# Reading a Nanobody Interface, One Substitution at a Time

The target is a long-chain-fatty-acid–CoA ligase from environmental samples, possibly a single domain of it.

Target sequence: MAALGTKNRMGDEMDEFVEINGTRVEMAELAASVMSELLDRESCAPDDNFFLLGGDSLLAVTAARRLSQKAGRPVAAQDIFLNPTPDELGAFLRTTPVAAHQR

Starting nanobody (VHH) sequence: QVQLVESGGGLVQAGGSLRLSCAASGFTTSNYITWWYRQAPGKEREWVAAIVVSIGKIWYADSVKGRFTISRDNAKNTVYLQMNSLKPEDTAVYYCNVFLPIGRYDYELYWGQGTQVTVSA

The two are predicted to dock like this:
């Protein structure tokens, strides 16, 4: 697990939430929100697969960009393929190192 | 230059089996995702199976789960779709697609030419 166990650990922090417009949002809910926006749905259940609901490779690129911006941590299109449900993507986001120095 | 070649399609009776191949050439990394899509006449293209080739993570569309198995042979840079218990509803042109990440938001996308699968009642 190259992404876990990296040096400069976040052992003192594993964020389950990010703040959006003054509101705390769980990572799985953030993932579901981005997925529903891109799929033009009202909502996505925690086990809904982005690609089964009509997502494709191009939408995955957009999802990665939006999630990276909103969660404040690196997300690549490949991460959407590896974690296609809100639950999986939320778990990935909670364990992904926060971008420590990037602008 | 990148090339994808599908093979293994054909005519088969319901209940039968076929194995499709997607052979990729023209790149040296295993860091890519292979998708199998299908398109029946008059229908939208739909994906059926996918594999993250580098680590072997796999998922299937519900309509084929339990019947189709995706696998890989990294030495041949080839991904396979084993299709068992075929139904007339599986009749379609099957395409492989390669999503090749070249940066965080940058990618190359390649399609094969398609291979026909016909399942007779």
């Amino acid at each position: 697990m190259a992404a876990l166990g990296t040096k400069n650990r976040m052992g003192d922090e594993m964020d389950e939430f990010v703040e959006i417009n003054g509101t705390r949002v769980e990572m799985a809910e953030l993932a579901a929100s981005v997925m529903s926006e891109l799929l033009d749905r009202e909502s996505c259940a925690p086990d809904d697969n982005f690609f089964l609901l009509g997502g494709d490779s191009l939408l995955a690129v957009t999802a990665a960009r939006r999630l990276s911006q909103k969660a404040g941590r690196p997300v690549a299109a490949q991460d959407i393929f590896l974690n296609p449900t809100p639950d999986e993507l939320g778990a990935f986001l909670r364990t992904t190192p926060v971008a420590a120095h990037q602008r | 230059q990148v090339q994808l070649v599908e093979s293994g399609g054909g005519l088969v009776q319901a209940g039968g089996s076929l194995r499709l191949s997607c052979a990729a050439s023209g790149f040296t990394t295993s860091n890519y995702i292979t998708w199998w899509y299908r398109q029946a006449p008059g229908k939208e293209r739909e994906w059926v199976a996918a594999i993250v080739v580098s680590i072997g993570k796999i998922w299937y569309a519900d309509s084929v789960k339990g019947r189709f198995t995706i696998s890989r042979d990294n030495a041949k840079n080839t991904v396979y779709l084993q299709m068992n218990s075929l139904k007339p509803e599986d009749t379609a042109v099957y395409y492989c697609n390669v999503f090749l990440p070249i940066g965080r938001y940058d990618y190359e996308l390649y399609w094969g030419q398609g291979t026909q699968v016909t399942v007779s009642a």

Structures and outcomes alike are computed: a model generates each interface and the binding effect is predicted from it, with nothing measured.

The target surface in question is mostly helical and greasy. F51, L52, L58, V61, F81 and L82 supply much of its nonpolar character, with S57, A64, R65, A77, Q78 and E88 among them. A loop through P74, V75 and A76 borders the helices, and P84 sits in another loop. Residues are numbered sequentially along each chain, not by an antibody scheme.

Each step alters the parent sequence, meaning the best design so far. The modelled pose of the starting nanobody is too uncertain to assign contacts.

## Step 1: I33N + F99H

Would the I33N + F99H variant hurt the binder's grip on the target? I33 is in CDR1 and F99 in CDR3. Both are nonpolar, and neither has a contact that can be trusted in the parent's model.

Prediction: Yes, it would weaken binding. The variant's pose is just as uncertain, so no contact explains the drop. Both substitutions add polarity, which may suit a greasy surface poorly. The parent sequence stays.

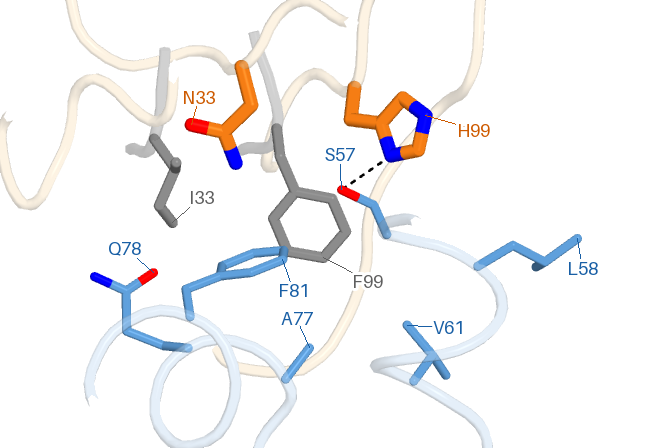
Close-up of I33N and F99H near target residues S57, L58, V61, A77, Q78 and F81, with the old side chains gray, the new ones orange and the target's blue. These views use one predicted model apiece and draw its polar contacts as dashes; the text counts only contacts that most of the models share.

## Step 2: K57A + F99M

Suppose someone swapped in K57A + F99M. Would that be an upgrade for binding? K57, in CDR2, carries a positive charge, and F99 an aromatic ring. The parent's contacts remain unresolved.

Prediction: No, a downgrade. The variant has no dependable pose either. Alanine removes the charge and methionine the ring, and either loss could matter; the pair can't say which. The parent sequence stays.

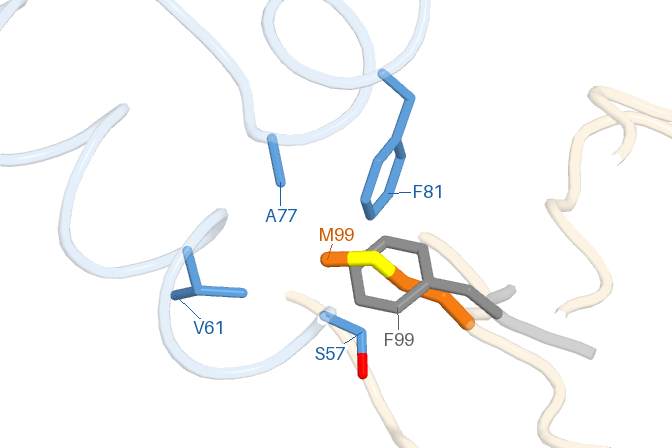
Close-up of F99M near target residues S57, V61, A77 and F81.

## Step 3: N31S + S54F

I'd be much obliged if you could tell me whether N31S + S54F improves the affinity of this binder for the target. N31 is in CDR1 and S54 in CDR2, both small and polar, with no contacts that can be read from the parent's model.

Prediction: No, affinity drops. The new serine and phenylalanine can't be placed reliably, so the contacts offer no explanation. An added aromatic ring is evidently no guarantee of a better predicted fit. The parent sequence stays.

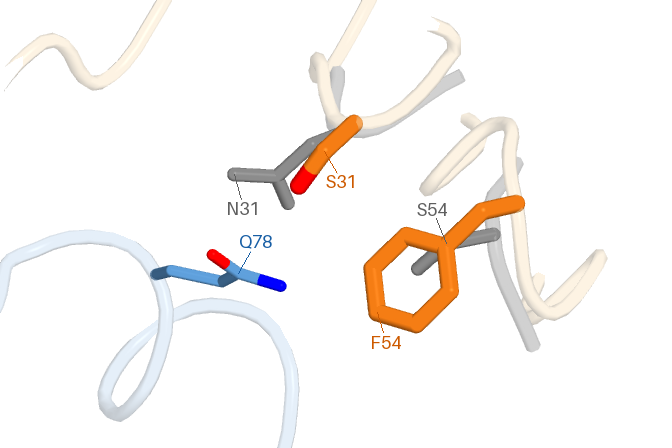
Close-up of N31S and S54F near target residue Q78.

## Step 4: I33N + F99Y

Explain what I33N + F99Y does to the binding of the binder. Asparagine again replaces I33, while F99 this time keeps its aromatic ring and gains a hydroxyl. The parent's contacts are still unresolved.

Prediction: It impairs binding. The pose remains uncertain. Both substitutions bring in polar groups, a plausible but unproven reason for the loss, and the effect can't be pinned on either one. The parent sequence stays.

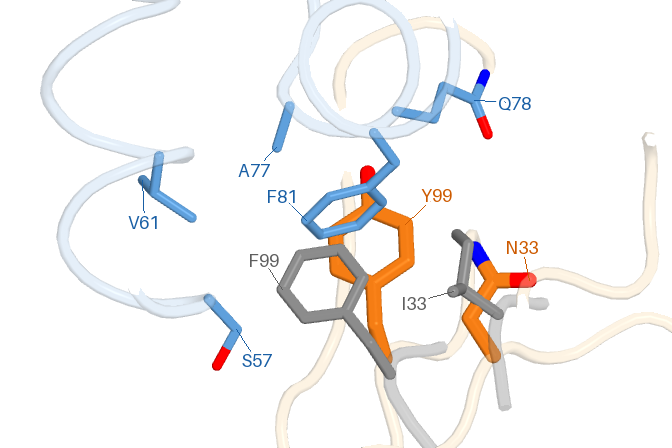
Close-up of I33N and F99Y near target residues S57, V61, A77, Q78 and F81.

## Step 5: Y105K + Y107H

Would the Y105K + Y107H variant hurt the binder's grip on the target? Both tyrosines are in CDR3, and the parent's model doesn't show reliably what they touch.

Prediction: Yes, it would weaken binding. The variant's contacts can't be trusted either. Lysine trades an aromatic ring for a charge, and histidine is smaller and more polar than tyrosine, so a poorer match to a nonpolar surface is a fair guess. The parent sequence stays.

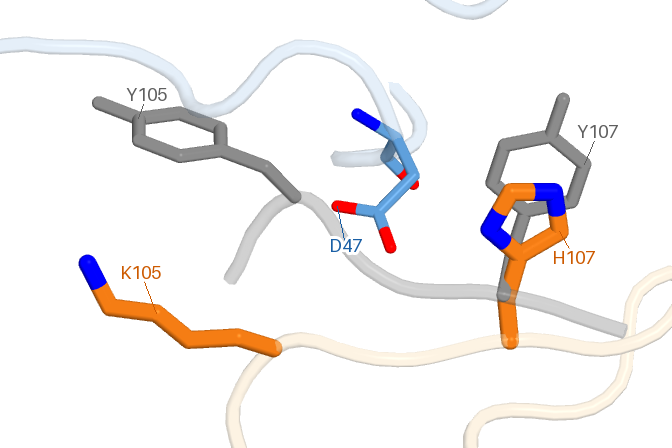
Close-up of Y105K and Y107H near target residue D47, with the old binder laid onto the new pose.

## Step 6: P101L + R104Y

Suppose someone swapped in P101L + R104Y. Would that be an upgrade for binding? Both positions are in CDR3. One exchange replaces a rigid proline with a flexible nonpolar side chain, the other a positive charge with an aromatic ring. The old residues have no dependable contacts.

Prediction: Yes, an upgrade, and a large one. The interface now resolves. L101 rests against Q78. Y104 spreads over P74, V75, A76, Q78 and D79; its side chain hydrogen-bonds to D79 and to the backbone of P74 and A76, while its own backbone bonds to Q78. Tyrosine's ring and hydroxyl probably suit this mixed surface, though the two substitutions aren't separated. Both carry forward.

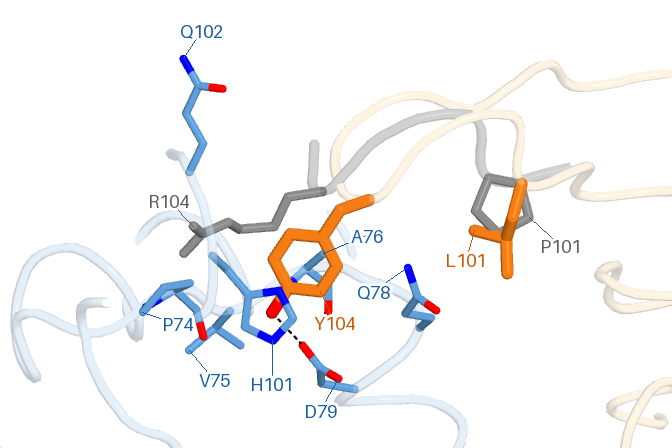
Close-up of P101L and R104Y near target residues P74, V75, A76, Q78, D79, H101 and Q102, with the old binder laid onto the new pose.

## Step 7: Y105I + L109Y

I'd be much obliged if you could tell me whether Y105I + L109Y improves the affinity of this binder for the target. In the parent, Y105 lightly brushes P74, V75, A76 and R103, and L109, also in CDR3, sits against L58.

Prediction: No, affinity drops, and by a lot. I105 keeps only a faint touch on A76, while Y109 still covers L58. W35 gains a hydrogen bond to S57, but Y104 loses two: its side chain's bond to the A76 backbone and its own backbone's bond to Q78. Losing the ring at 105 may contribute. The parent sequence stays.

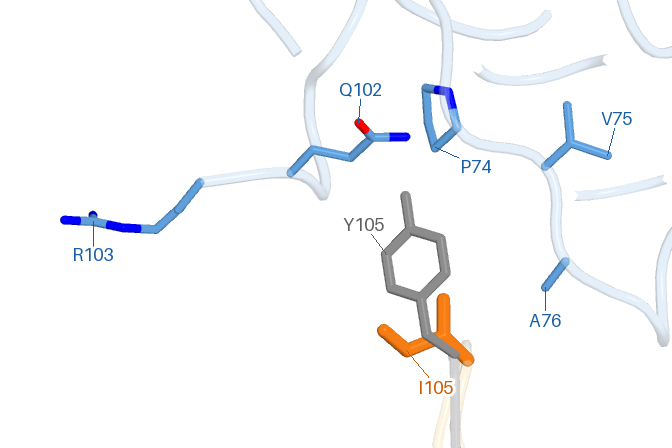
Close-up of Y105I near target residues P74, V75, A76, Q102 and R103.

## Step 8: I33H + V52P

Explain what I33H + V52P does to the binding of the binder. I33 leans on F81, and V52, in CDR2, lightly meets F81 and L82.

Prediction: It impairs binding severely. H33 still reaches F81, but P52 has no steady contact. The damage spreads through CDR2: I55 comes away from L82, W59 from F81, and K57 loses its hydrogen bond to the L82 backbone. Proline's rigidity may disturb the loop, though histidine's part remains open. The parent sequence stays.

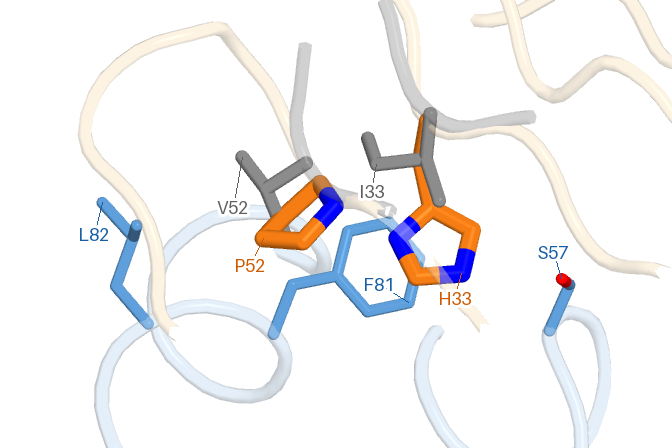
Close-up of I33H and V52P near target residues S57, F81 and L82.

## Step 9: K57M + G103N

Would the K57M + G103N variant hurt the binder's grip on the target? K57 forms a salt bridge with E88, hydrogen-bonds to the L82 backbone and lies against P84. G103, in CDR3, just reaches Q78.

Prediction: Yes, it would weaken binding greatly. The variant no longer has a trustworthy pose, so its new contacts are unknown. Methionine is uncharged and can't keep the salt bridge, a likely but not isolated part of the loss. The parent sequence stays.

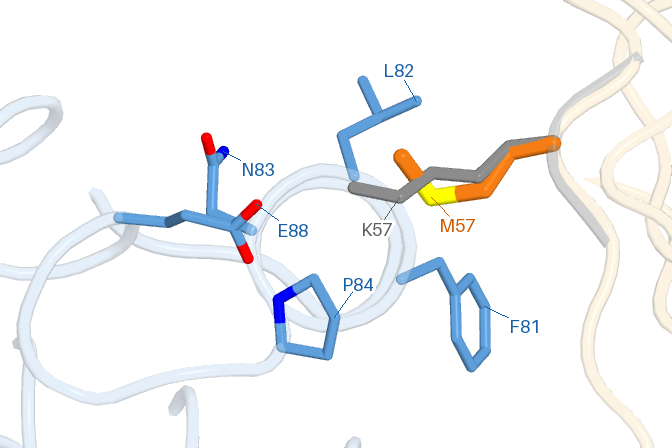
Close-up of K57M near target residues F81, L82, N83, P84 and E88, with the variant laid onto the earlier design's pose.

## Step 10: I33A + I55T

Suppose someone swapped in I33A + I55T. Would that be an upgrade for binding? I33 covers F81, and I55, in CDR2, covers L82.

Prediction: No, a steep downgrade. The pose becomes unreliable. Alanine is much smaller than isoleucine and threonine is more polar, so both probably give up nonpolar contact, in shares that can't be divided. The parent sequence stays.

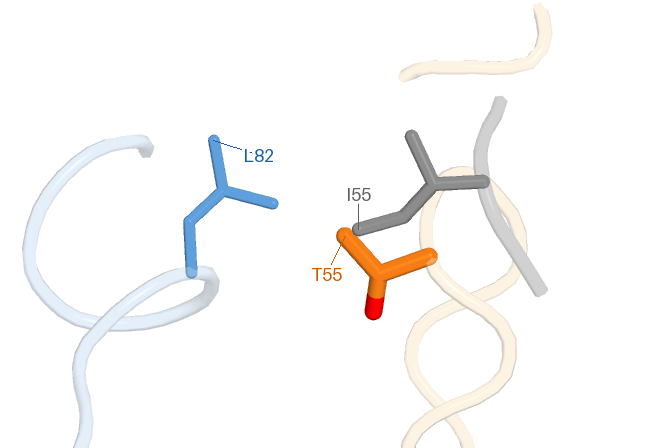
Close-up of I55T near target residue L82.

## Step 11: I33V + W59M

I'd be much obliged if you could tell me whether I33V + W59M improves the affinity of this binder for the target. I33 touches F81, and W59, in CDR2, touches both F51 and F81.

Prediction: Yes, affinity improves. V33 keeps F81, while M59 keeps only F51. W35 gains a hydrogen bond to S57, and the Y104 side chain gains one to the V75 backbone. K57, however, loses its salt bridge with E88 and its bond to the L82 backbone. This mixed exchange doesn't clearly explain the gain. Both substitutions carry forward.

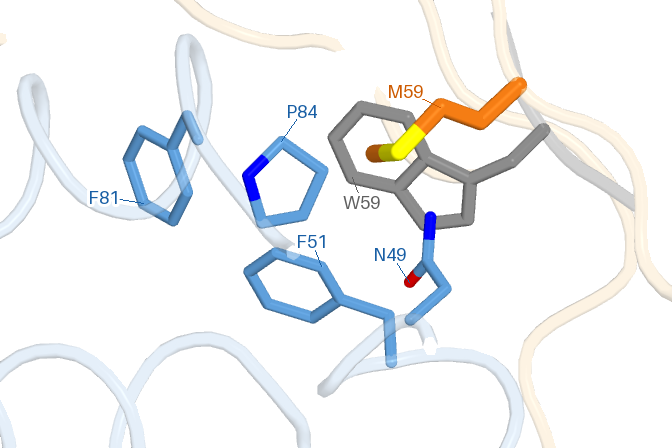
Close-up of W59M near target residues N49, F51, F81 and P84.

## Step 12: I55V + Y107F

Explain what I55V + Y107F does to the binding of the binder. I55 sits on L82, and Y107 rests against L58 and V61.

Prediction: It leaves binding about unchanged. V55 meets L82 more lightly, while F107 holds both of its contacts, as its retained ring would suggest. Elsewhere, S54 bonds to Q78, Y105 reaches A64, and Y104 forms a backbone-to-backbone bond with A77. Against that, F99 leaves A77, and the Y104 side chain loses its bonds to the backbone of P74 and V75. The parent sequence stays.

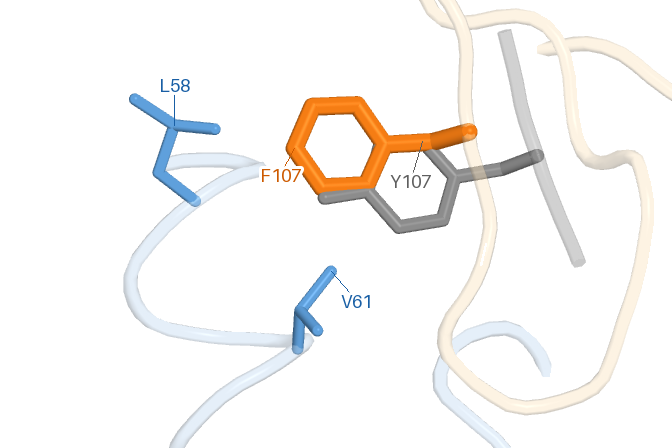
Close-up of Y107F near target residues L58 and V61.

## Step 13: F99Y + Y104F

Would the F99Y + Y104F variant hurt the binder's grip on the target? F99 nestles among S57, V61, A77 and F81. Y104 covers the P74–A76 loop, Q78 and D79, with side-chain hydrogen bonds to D79 and the loop's backbone, and a bond from its own backbone to Q78.

Prediction: Yes, it would weaken binding greatly. No reliable pose survives. The pair moves a hydroxyl into F99's largely nonpolar surroundings and removes one from 104. Either may hurt, and the test can't separate them. The parent sequence stays.

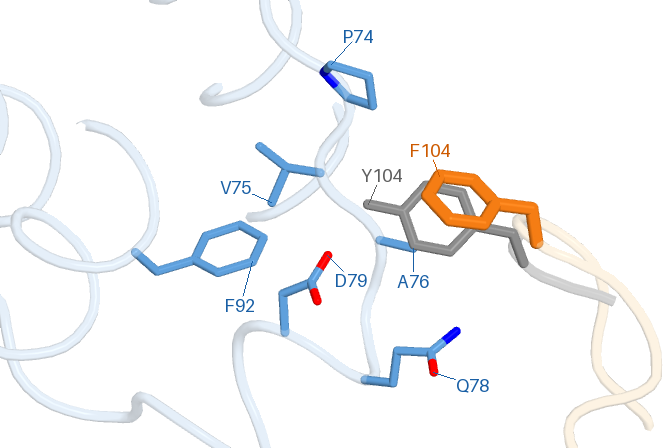
Close-up of Y104F near target residues P74, V75, A76, Q78, D79 and F92, with the variant laid onto the earlier design's pose.

## Step 14: V52S + L109F

Suppose someone swapped in V52S + L109F. Would that be an upgrade for binding? V52 makes light contact with F81 and L82, and L109 covers L58.

Prediction: No, a severe downgrade. Neither new residue can be placed with confidence. Polar serine is probably a poor match for F81 and L82, but the effect of phenylalanine isn't isolated. The parent sequence stays.

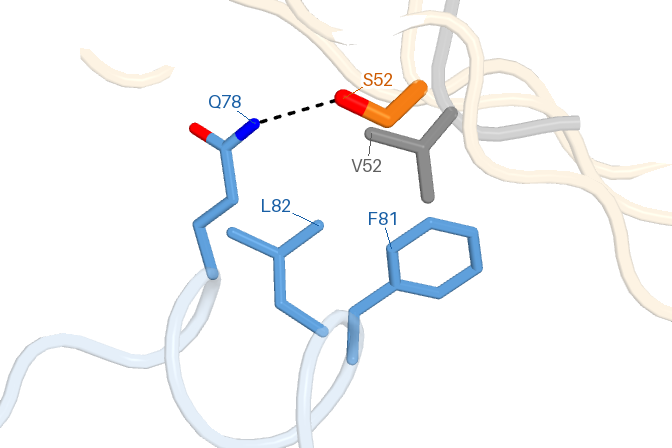
Close-up of V52S near target residues Q78, F81 and L82.

## Step 15: K57P + Y104N

I'd be much obliged if you could tell me whether K57P + Y104N improves the affinity of this binder for the target. K57 now rests on P84, and Y104 retains its broad contacts and hydrogen bonds around the P74–D79 stretch.

Prediction: No, affinity drops sharply. P57 shifts to L82. N104 touches only A76, with a backbone-to-backbone bond to A77. Y105 gains A64, R65 and a side-chain bond to the V75 backbone, yet F99 leaves A77 and L109 leaves L58. Contacts are both won and lost, so the cause stays unsettled. The parent sequence stays.

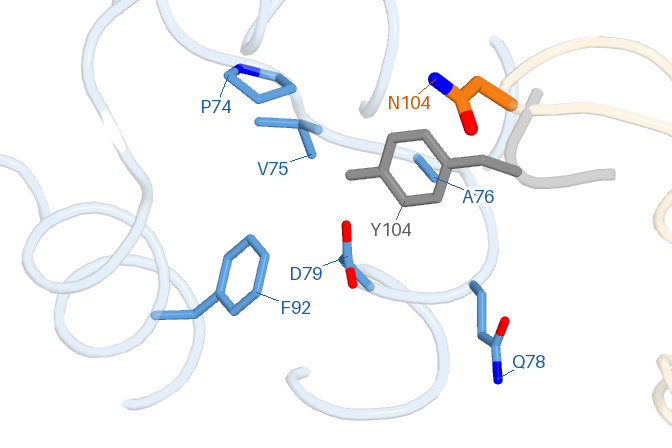
Close-up of Y104N near target residues P74, V75, A76, Q78, D79 and F92.

## Step 16: Y105N + L109V

Explain what Y105N + L109V does to the binding of the binder. Y105 grazes P74, V75 and A76, and L109 sits on L58.

Prediction: It impairs binding severely. N105 lies against A76, and its side chain bonds to the A77 backbone. V109 has no steady contact, F99 leaves A77, and the Y104 side chain loses its bonds to the backbone of P74 and A76. The missing ring at 105 may matter more than the new hydrogen bond, but valine's share is unknown. The parent sequence stays.

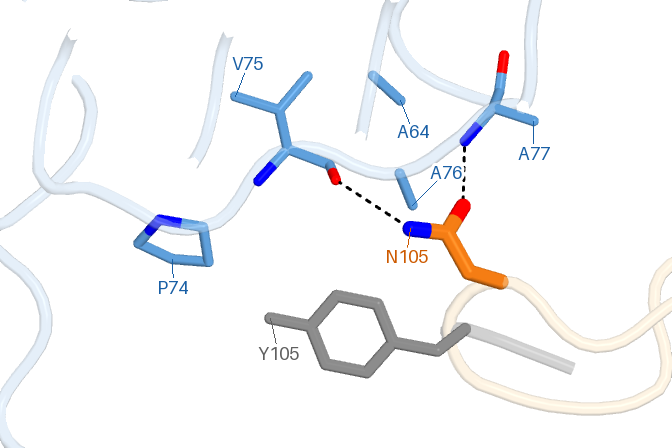
Close-up of Y105N near target residues A64, P74, V75, A76 and A77.

## Step 17: Y104S + L109F

Would the Y104S + L109F variant hurt the binder's grip on the target? Y104 still has its wide contacts and hydrogen bonds from P74 to D79, and L109 still covers L58.

Prediction: No, binding should hold about steady. S104 keeps A76 and forms a backbone-to-backbone bond with A77, while F109 only skims L58. F99 leaves A77, but L101 reaches F81 and Y105 reaches A64 and R65. Those gains may offset the loss of tyrosine's broad contacts. The parent sequence stays.

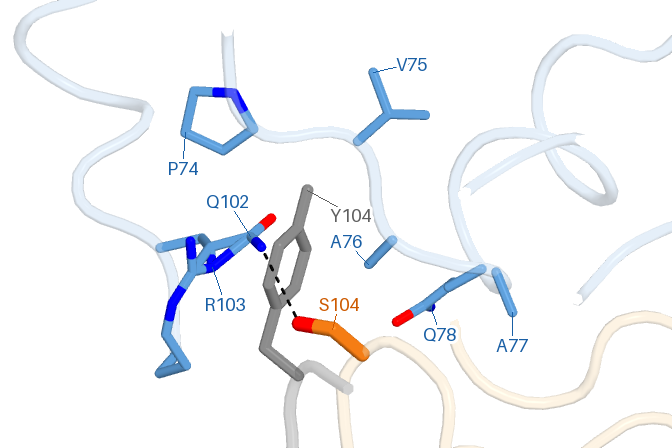
Close-up of Y104S near target residues P74, V75, A76, A77, Q78, Q102 and R103.

## Step 18: V52I + L101F

Suppose someone swapped in V52I + L101F. Would that be an upgrade for binding? V52 lightly touches F81 and L82, and L101 lies on Q78.

Prediction: No, more of a wash. I52 settles on F81, and F101 covers both Q78 and F81, but the Y104 side chain loses its bond to the V75 backbone. Both exchanges stay nonpolar, which probably helps the interface tolerate them. The parent sequence stays.

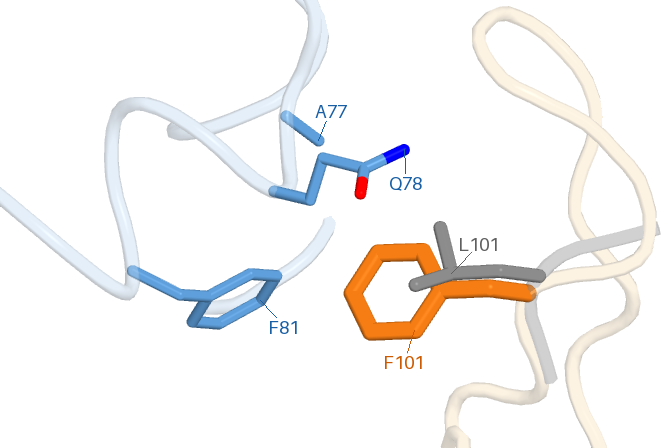
Close-up of L101F near target residues A77, Q78 and F81.

## Step 19: I58T + L109Q

I'd be much obliged if you could tell me whether I58T + L109Q improves the affinity of this binder for the target. I58, in CDR2, has no steady target contact, while L109 covers L58.

Prediction: Yes, affinity improves. T58 also makes no steady contact, and Q109 gives up L58. F99 leaves A77 and takes over L58, L101 reaches F81, and Y104 trades its side-chain bonds to the backbone of P74 and V75 for a backbone-to-backbone bond with A77. The nonpolar contact F99 gains may compensate for the one lost at 109. Both substitutions carry forward.

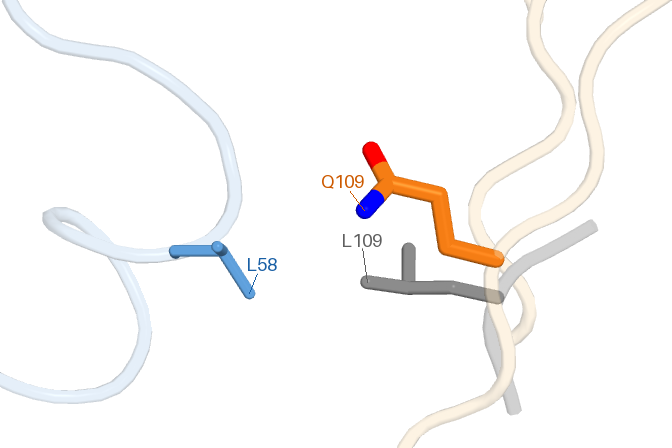
Close-up of L109Q near target residue L58.

## The final design

The overall best is the Step 19 variant, which combines P101L, R104Y, I33V, W59M, I58T and L109Q. It is predicted to bind far better than the starting nanobody, through a confidently modelled interface.

Final binder sequence: QVQLVESGGGLVQAGGSLRLSCAASGFTTSNYVTWWYRQAPGKEREWVAAIVVSIGKTMYADSVKGRFTISRDNAKNTVYLQMNSLKPEDTAVYYCNVFLLIGYYDYEQYWGQGTQVTVSA

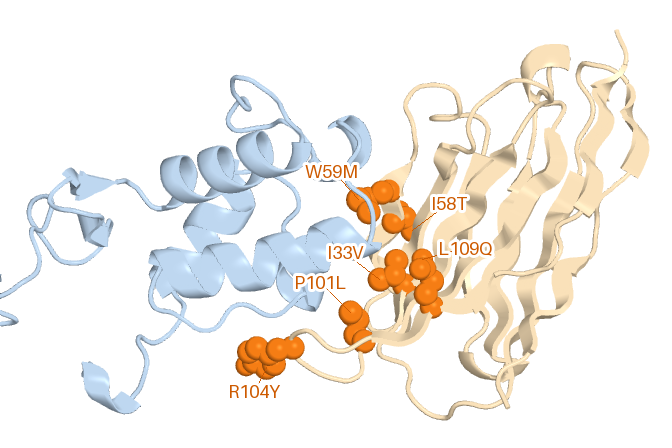
The whole final complex, with the target pale blue, the binder pale orange and the side chains that differ from the start shown as orange spheres.

## What this target wants from a binder

The predictions favor a nonpolar, partly aromatic binding face. At its center is F99, against S57, L58, V61 and F81; tyrosine, histidine and methionine there all came with losses, though always beside a second substitution. W35 and W47, never varied, cover F51, with W35 also meeting F81 and W47 meeting L52.

Around F81 and L82, the favored side chains are compact and nonpolar: valine at 33, valine or isoleucine at 52 and 55. Asparagine, histidine and alanine at 33, serine and proline at 52, and threonine at 55 all belonged to losing pairs. Methionine serves at 59, and leucine or phenylalanine at 101.

Along the P74–A77 edge, keep tyrosine at 105, since lysine, isoleucine and asparagine all accompanied losses. Tyrosine at 104 arrived with the largest gain, yet serine held steady in one pair, so its side chain may not be essential. An aromatic residue at 107 suits L58 and V61.

Lysine at 57 is the cautious choice: every replacement came with a loss, although the final model has it resting on L82 without the salt bridge to E88. Position 109 needs no target contact, as glutamine shows. Above all, the predictions advise against putting polar groups where the binder meets F81 and L82, and against judging a substitution by a single gained or lost contact.